A helical minibinder against a YdaS family protein

The surface this binder covered on the YdaS family helix-turn-helix protein from Arsenophonus was made mostly of loops. At one side, a serine and a glutamine began a helix, with basic residues nearby. At the other, a loop presented an isoleucine, a tyrosine and a proline among polar and charged neighbors. All structures and binding effects described here were computed, and none was measured.

Target sequence: MERQTKEKIMSRYTQAEIANYFGCKQQSVAQWLSRSIPSQRVIPLCEMLKWNITPHELRPDIYPNPTDGIPADKQNTI

Starting binder sequence: SLSPEERKDLEEERDDLAADIESLSGIIIWLRDKYPGDPKGKEGIKKNRKEYIENKERLAVVLDMLA

The two are predicted to dock like this:
């Protein structure tokens, strides 16, 4: 995961808080931040951060365009 | 043999891998439908298929360890 993306996440929540939200081990969250977040966790993490981070920012290899994965109602301009 | 903690960890990994495989399958279908013929979409499908295969391989190992 890119440093800027990791810093954006960590500015809002600790690894322990993220793990508690997902009901998983903090070690799993540490692995996500050092390597990559699993595909199933991308959208829920965006939701937790209230879409201040996008699926593209988390996994550009899975979501190749900047608006990919964002619900139409969150895109809300057109 | 597996300790109770080791078994619980593997069962959680099993469930996570199954969910990841399902998620990647849906993403591949979505990319194919949204970006037909687009090189960026084809590259995304290729990367998602690679991760799909890796997850299936790990899932097979985890299932064997739980057997």
């Amino acid at each position: 995961m890119e440093r800027q993306t990791k810093e954006k996440i960590m500015s809002r929540y600790t690894q322990a808080e993220i793990a508690n939200y997902f009901g998983c081990k903090q070690q799993s969250v540490a692995q996500w931040l050092s390597r990559s977040i699993p595909s199933q966790r991308v959208i829920p993490l965006c939701e937790m951060l209230k879409w201040n981070i996008t699926p593209h920012e988390l996994r550009p290899d899975i979501y190749p365009n900047p608006t990919d994965g964002i619900p139409a109602d969150k895109q809300n301009t057109i | 043999s597996l300790s109770p903690e080791e078994r619980k960890d593997l069962e959680e990994e099993r469930d996570d891998l199954a969910a990841d495989i399902e998620s990647l399958s849906g993403i591949i279908i979505w990319l194919r439908d949204k970006y037909p013929g687009d090189p960026k979409g084809k590259e995304g499908i290729k990367k998602n298929r690679k991760e799909y295969i890796e997850n299936k391989e790990r899932l097979a190992v985890v299932l064997d360890m739980l057997a």

The 67-residue binder met the target with two helices and their connecting loop. Along its first helix, Asp9, Asp16 and Asp20 made polar contacts, while Ile27 and Leu31 rested against target Ile62 and Pro64. The binder's loop and second helix covered more of that target loop. Each round mutated the best binder so far, the template, and was judged against it.

Round 1 made L24I/I27T in the first helix, and predicted affinity was much lower. Binder Leu24 had leaned on target Ser39, and Ile27 on target Ile62, but the variant could not be placed reliably. Threonine offers less nonpolar surface and isoleucine branches closer to the backbone than leucine, so either mutation could have spoiled the fit. The starting design remained the template.

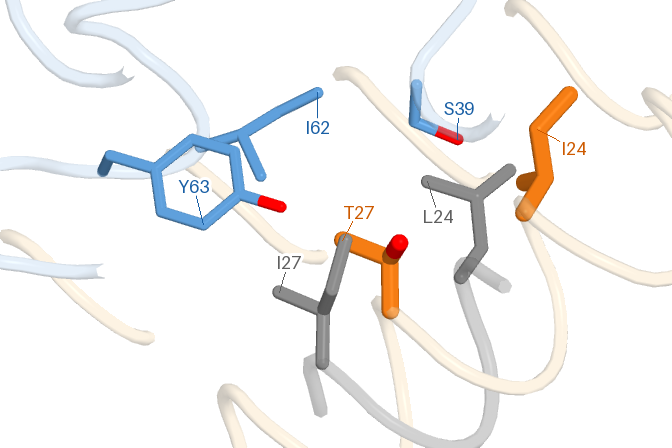
L24I/I27T near target Ser39, Ile62 and Tyr63, with old side chains gray, new ones orange and target residues blue. Here and below, any dashes link polar atoms that lie close in one sampled model; only those that persist from model to model count as bonds in the text.

Round 2, Y35K/G44P, was computed to be unfavorable and was dropped. Tyr35, in the binder's loop, had lain against target Asn65 and Asp68 and hydrogen-bonded to both, while Gly44 in the second helix only grazed target Asp61. No dependable pose emerged. Losing the ring may have mattered, as may putting proline inside a helix.

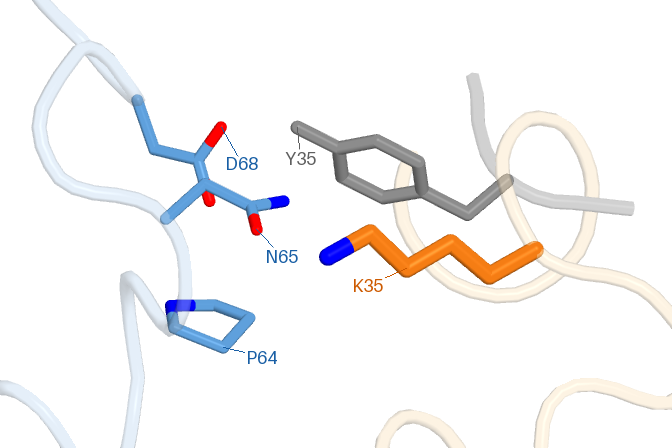
Y35K beside target Pro64, Asn65 and Asp68.

With D20P/E51L in round 3, predicted binding was greatly reduced, and the template stayed. Binder Asp20 had hydrogen-bonded to the backbone of target Gln40, and Glu51 in the second helix had formed a salt bridge with target Arg59. The variant's placement was uncertain. Proline in the middle of the first helix was the likelier culprit, since it cannot donate a helical hydrogen bond.

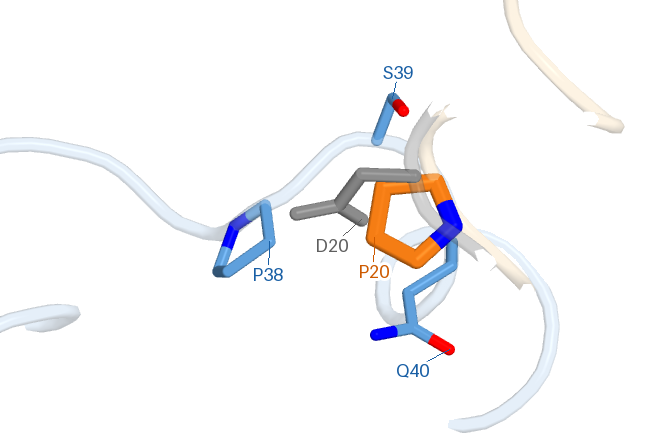
D20P laid onto the template's pose, with target Pro38, Ser39 and Gln40.

Round 4 tried D9Y/D16H, which was expected to reduce affinity sharply and was discarded. Binder Asp9 and Asp16 had formed salt bridges with target Lys25 and Arg41, respectively. No new contacts could be trusted, but removing both charges plausibly weakened the first helix's attraction to this basic region.

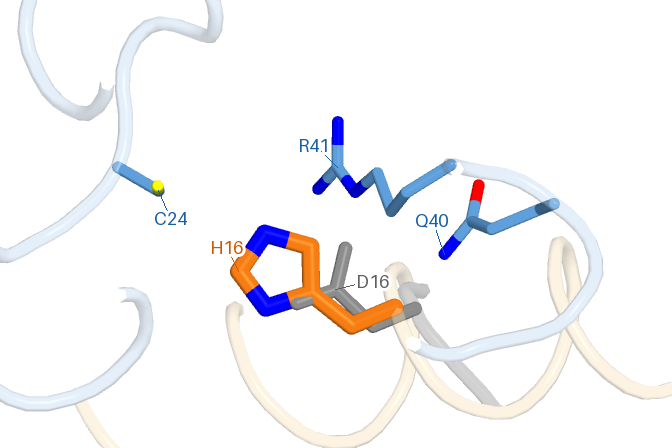
D16H overlaid on the template's pose, near target Cys24, Gln40 and Arg41.

Round 5 made D16Y alone, and predicted affinity was lower. Besides pairing with target Arg41, binder Asp16 had hydrogen-bonded through its own backbone to target Gln40. The tyrosine variant found no convincing pose, suggesting that the acid's charge or small size mattered here. Aspartate stayed.

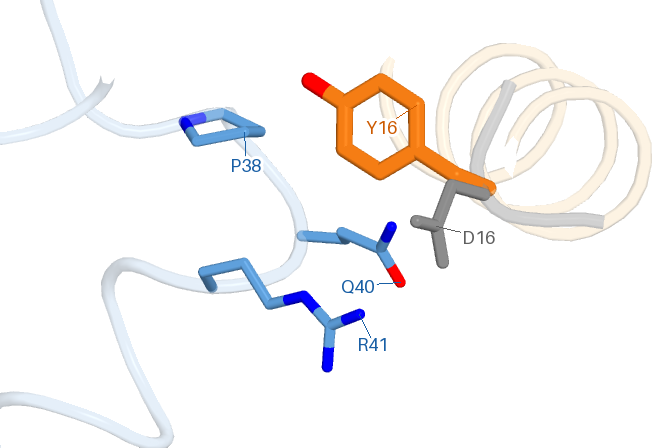
D16Y on the template's pose, with target Pro38, Gln40 and Arg41.

The round 6 variant, D16T/I27W, was expected to be a much weaker binder and was set aside. Threonine could not reproduce the salt bridge to target Arg41, and tryptophan may have been too bulky where binder Ile27 had met target Ile62. With both changed and no reliable complex, the effects could not be separated.

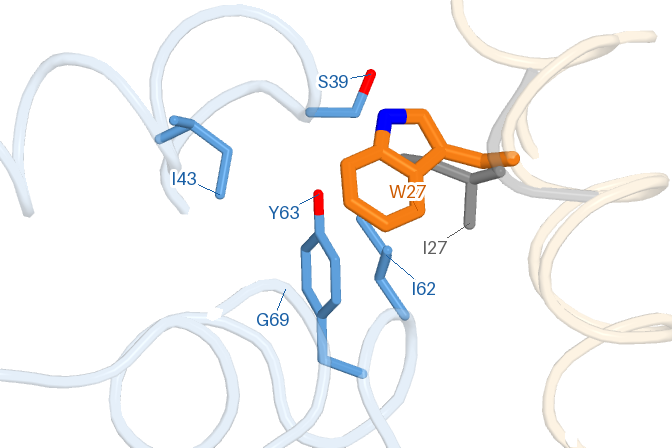
I27W superimposed on the template's pose, among target Ser39, Ile43, Ile62, Tyr63 and Gly69.

In round 7, D16P/Y35F was computed to be strongly unfavorable and was not kept. Proline removed the charge facing target Arg41 and probably strained the first helix. Phenylalanine preserved the ring of binder Tyr35 but lacked the hydroxyl for bonding to target Asn65 and Asp68. How this variant would sit was unresolved.

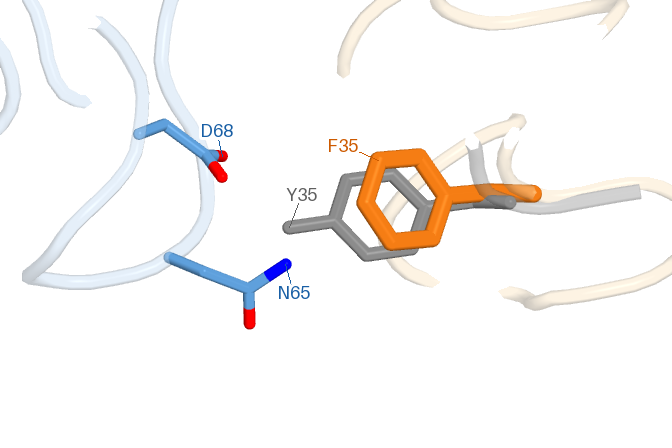
Y35F laid onto the template's pose, beside target Asn65 and Asp68.

Round 8 brought L31A/E51V, and predicted binding was reduced, leaving the template as it was. Alanine shortened the first-helix side chain that had reached target Pro64. Valine gave up the salt bridge to target Arg59 and is also a relatively poor helix former. Either could have contributed, though there was no trustworthy pose to inspect.

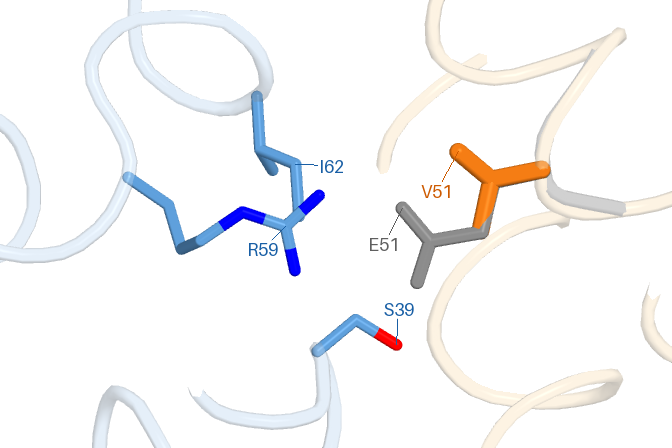
E51V on the template's pose, with target Ser39, Arg59 and Ile62.

For A19K/K40L in round 9, predicted affinity was far lower, and neither mutation was retained. Binder Ala19 had just brushed target Gln40, while binder Lys40, in the second helix, had rested on target Pro64. The variant had no settled placement. A lysine close to the target's basic region might have been repelled, but the old contacts did not explain so large an effect.

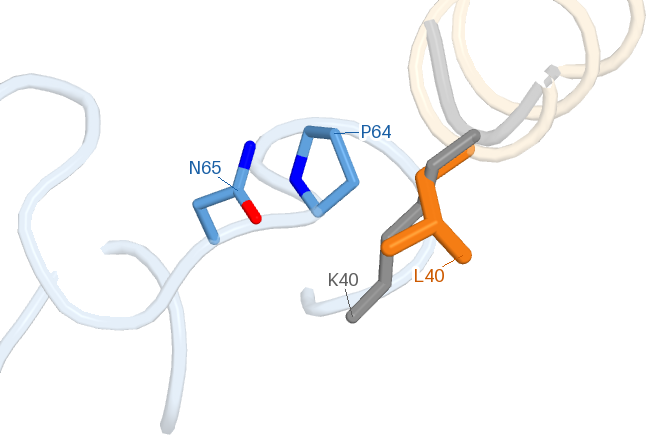
K40L overlaid on the template's pose, near target Pro64 and Asn65.

Round 10 made D20E/Y35W, and predicted binding was improved. One methylene longer than aspartate, binder Glu20 lay along target Pro38, Ser39 and Gln40, hydrogen-bonding to the backbone of the latter two and to the serine side chain. A carboxylate suits the exposed amide groups at the start of a helix. Binder Trp35 traded tyrosine's hydrogen bonds for contact with target Pro64 while staying against Asn65, and binder Lys47 gained a salt bridge to target Asp61. Neither mutation could be credited alone, and both entered the template.

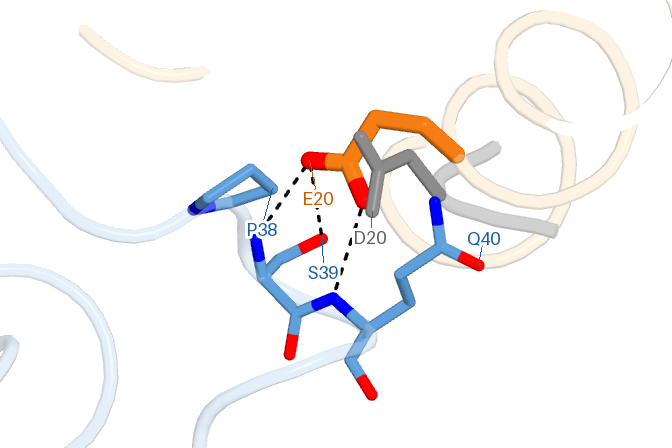
D20E with target Pro38, Ser39 and Gln40.

Round 11, A19G/K40R, was expected to reduce affinity and was not adopted. Binder Gly19 skimmed target Gln40 as alanine had, and binder Arg40 gained a hydrogen bond to target Asn65 where lysine had made no steady contact in this template. These contacts did not explain the loss, although glycine can make a helix less stable.

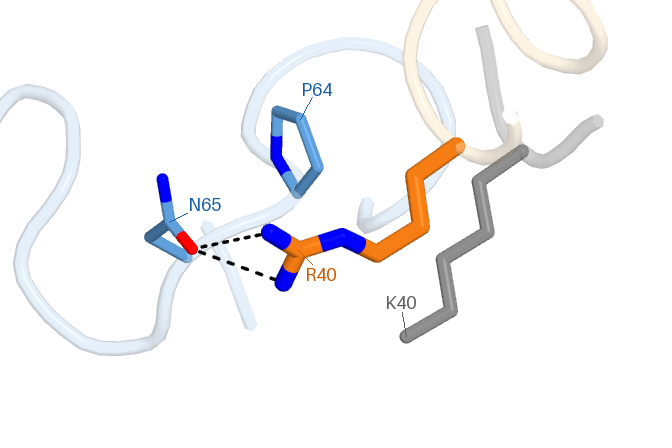
K40R beside target Pro64 and Asn65.

With I27Q/W30K in round 12, predicted affinity was much lower, so the template stood. Binder Ile27 had pressed against target Ile62, whereas Trp30, a turn further along, made only glancing contact with target Ile62, Pro64 and Asp68. The variant could not be positioned with confidence. Two polar replacements probably matched the loop's nonpolar side chains poorly.

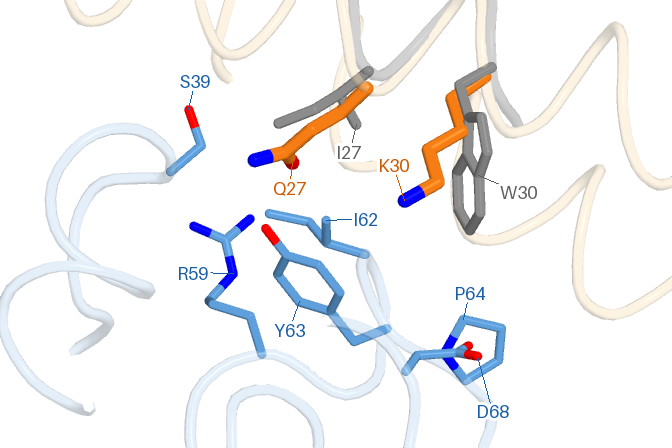
I27Q/W30K on the template's pose, with target residues including Ile62, Tyr63, Pro64 and Asp68.

Round 13 tested L24E/E51Y, which was computed to be highly unfavorable and was rejected. Binder Leu24 had been in only light contact with target Ser39, but a charge there may have been costly to shield from water. Tyrosine replaced the salt bridge to target Arg59 with a bulky ring. No credible pose was available to check either idea.

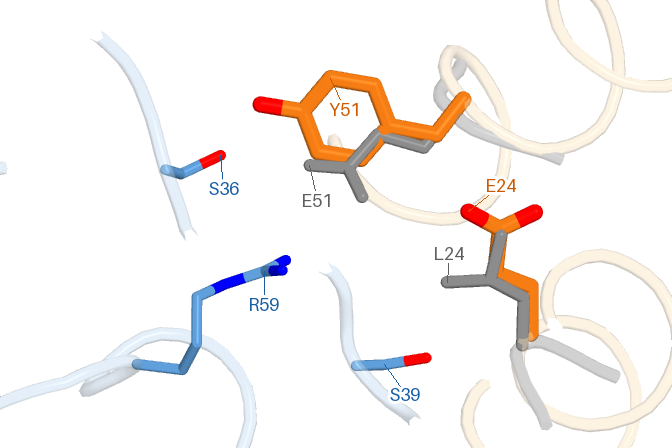
L24E/E51Y laid onto the template's pose, near target Ser36, Ser39 and Arg59.

Round 14 combined A19G/E51L, and predicted affinity was higher. Binder position 19 still only grazed target Gln40. Leu51 sat loosely by target Arg59, Asp61 and Ile62, giving up the salt bridge to the arginine but also removing a negative charge beside the aspartate, perhaps a worthwhile exchange. Binder Leu24 and Ile27 gained packing against target Ser39 and Tyr63, respectively, though binder Asp16 lost a hydrogen bond to target Gln40. Both mutations were carried forward, even though each had earlier belonged to a losing pair.

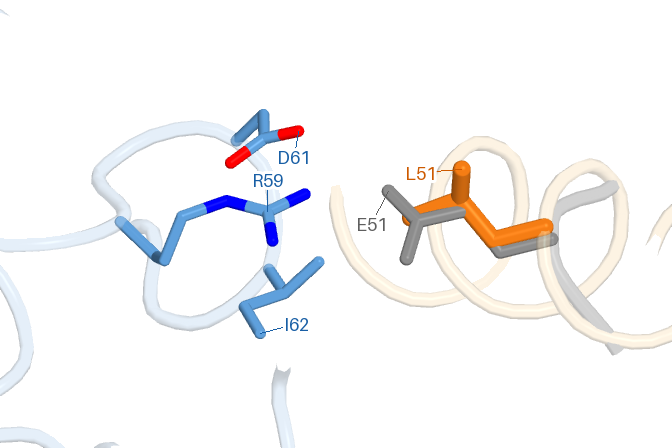
E51L with target Arg59, Asp61 and Ile62, the previous binder laid onto the new pose.

The round 15 variant, E20Q/W35Y, was expected to be a stronger binder and became the template. The restored Tyr35 again lay against target Asn65 and Asp68 and hydrogen-bonded to both. Binder Gln20 lost glutamate's side-chain hydrogen bonds but stayed against target Pro38, bonding through its own backbone to target Ser39. Binder Asp16 regained its bond to target Gln40, and Leu24 reached target Ile62. These gains may have outweighed the losses at position 20.

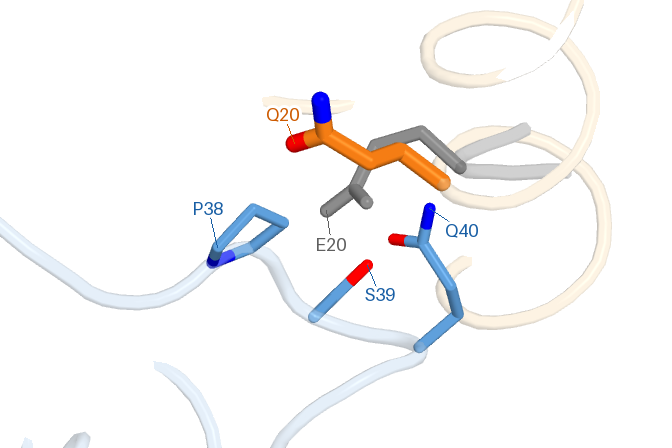
E20Q beside target Pro38, Ser39 and Gln40.

In round 16, Q20E/N48D was computed to be unfavorable and was dropped. Binder Glu20 recovered its hydrogen bonds to target Ser39 and Gln40. In the second helix, however, Asp48 still touched target Ile62 but lost asparagine's bond to its backbone, plausibly because a carboxylate cannot donate a hydrogen. The salt bridge from binder Glu12 to target Lys25 also disappeared, as did the contacts just gained by binder Asp16 and Leu24. A richer network at one position did not guarantee a better interface.

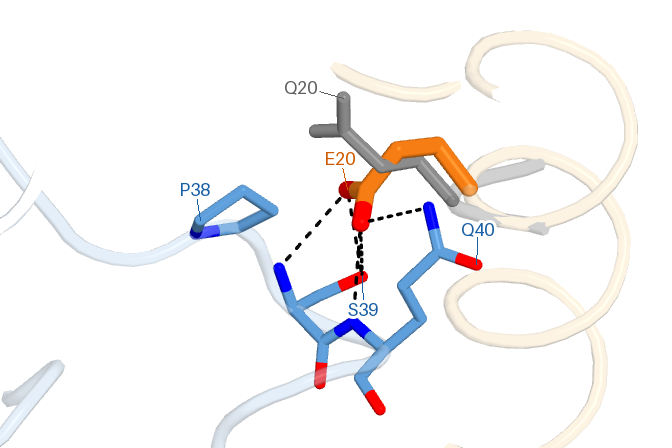
Q20E with target Pro38, Ser39 and Gln40.

Round 17 made L24G alone, and predicted binding was greatly reduced. Binder Leu24 had spanned target Ser39 and Ile62, whereas glycine made no lasting contact. Binder Gln20 also lost its bond to that serine, and Leu51 its packing against that isoleucine. Leucine apparently supported its neighbors as well as filling space, and it stayed in the template.

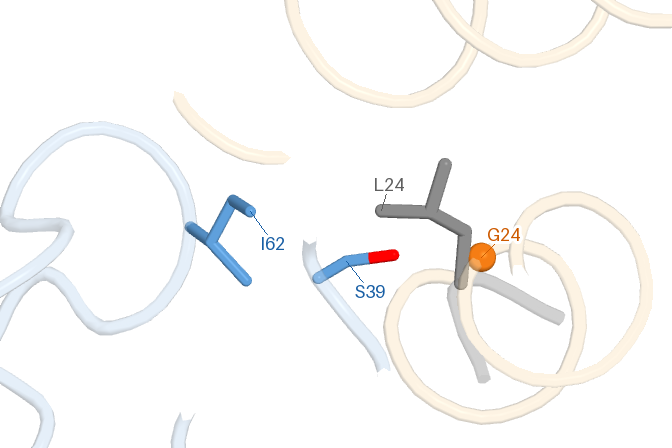
L24G near target Ser39 and Ile62.

Round 18 made K40R alone, which was expected to enhance affinity and was kept. Binder Lys40 had rested on target Pro64, while Arg40 hydrogen-bonded through its backbone to target Asn65, so the side chain's effect may have been indirect. The binder now held both mutations from round 11, but with different residues at positions 20, 35 and 51. Their effect seemed to depend on that context, perhaps because position 35 also contacted target Asn65.

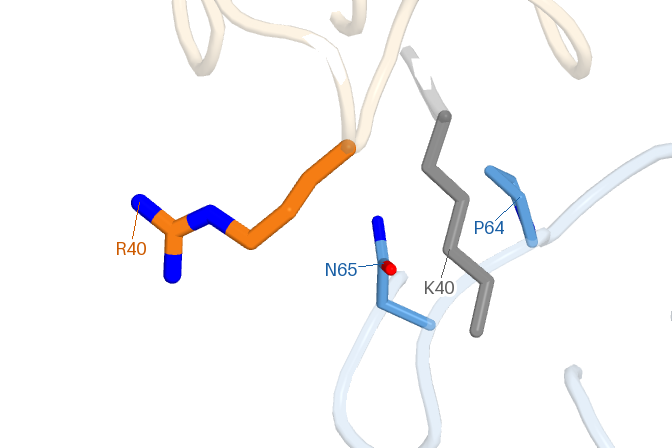
K40R with target Pro64 and Asn65.

Round 19 tried S23R/G44N, and predicted affinity was far lower, so the template was retained. Binder Ser23 had nestled against target Ser39 and Gln40, hydrogen-bonding to the serine, and Gly44 had lightly brushed target Asp61 and Pro64. The variant gave no reliable complex. Larger side chains may not have fitted where the helices approached the target closely.

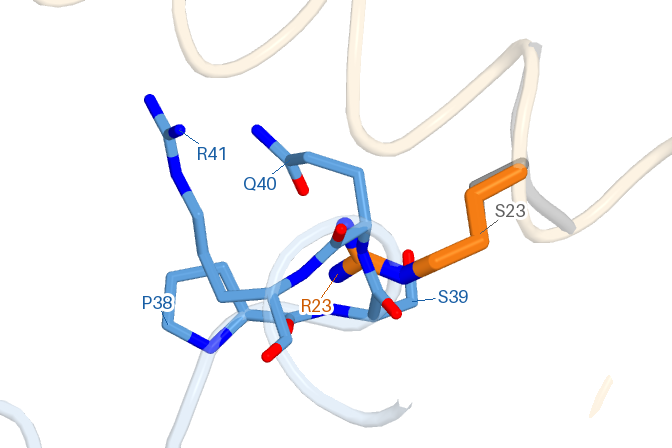
S23R on the template's pose, with target Pro38, Ser39, Gln40 and Arg41.

The best design overall came from round 18. It differed from the start by A19G/D20Q/K40R/E51L, its predicted affinity was much higher, and its interface was modelled with confidence.

Final binder sequence: SLSPEERKDLEEERDDLAGQIESLSGIIIWLRDKYPGDPRGKEGIKKNRKLYIENKERLAVVLDMLA

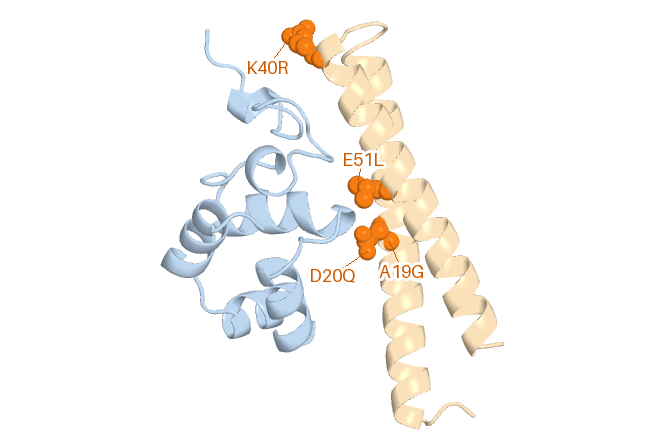
The whole final complex, with the target pale blue, the binder pale orange and side chains that differ from the start as orange spheres.

The predictions favored a binder with an aliphatic center and polar edges. At the center, binder Leu24, Ile27 and Leu51 gathered around target Ile62, with Leu31 against target Pro64. Of these, only Leu24 was tested alone. At one edge, binder Asp9 and Glu12 paired with target Lys25, while Asp16, Gln20 and a small Ser23 met the target's Pro38 to Gln40 stretch. Along the target loop, the preferred set was binder Tyr35, offering a ring and hydroxyl to target Asn65 and Asp68, Arg40 beside the same asparagine, and the Asn48 amide at the backbone of target Ile62.

The predictions went against variants that put proline in the binder's helices, replaced Asp16, placed glycine, polar groups or large rings at the center, or enlarged Ser23 and Gly44. Most of that evidence came from paired mutations, so it spoke more firmly for the overall pattern than for any single substitution.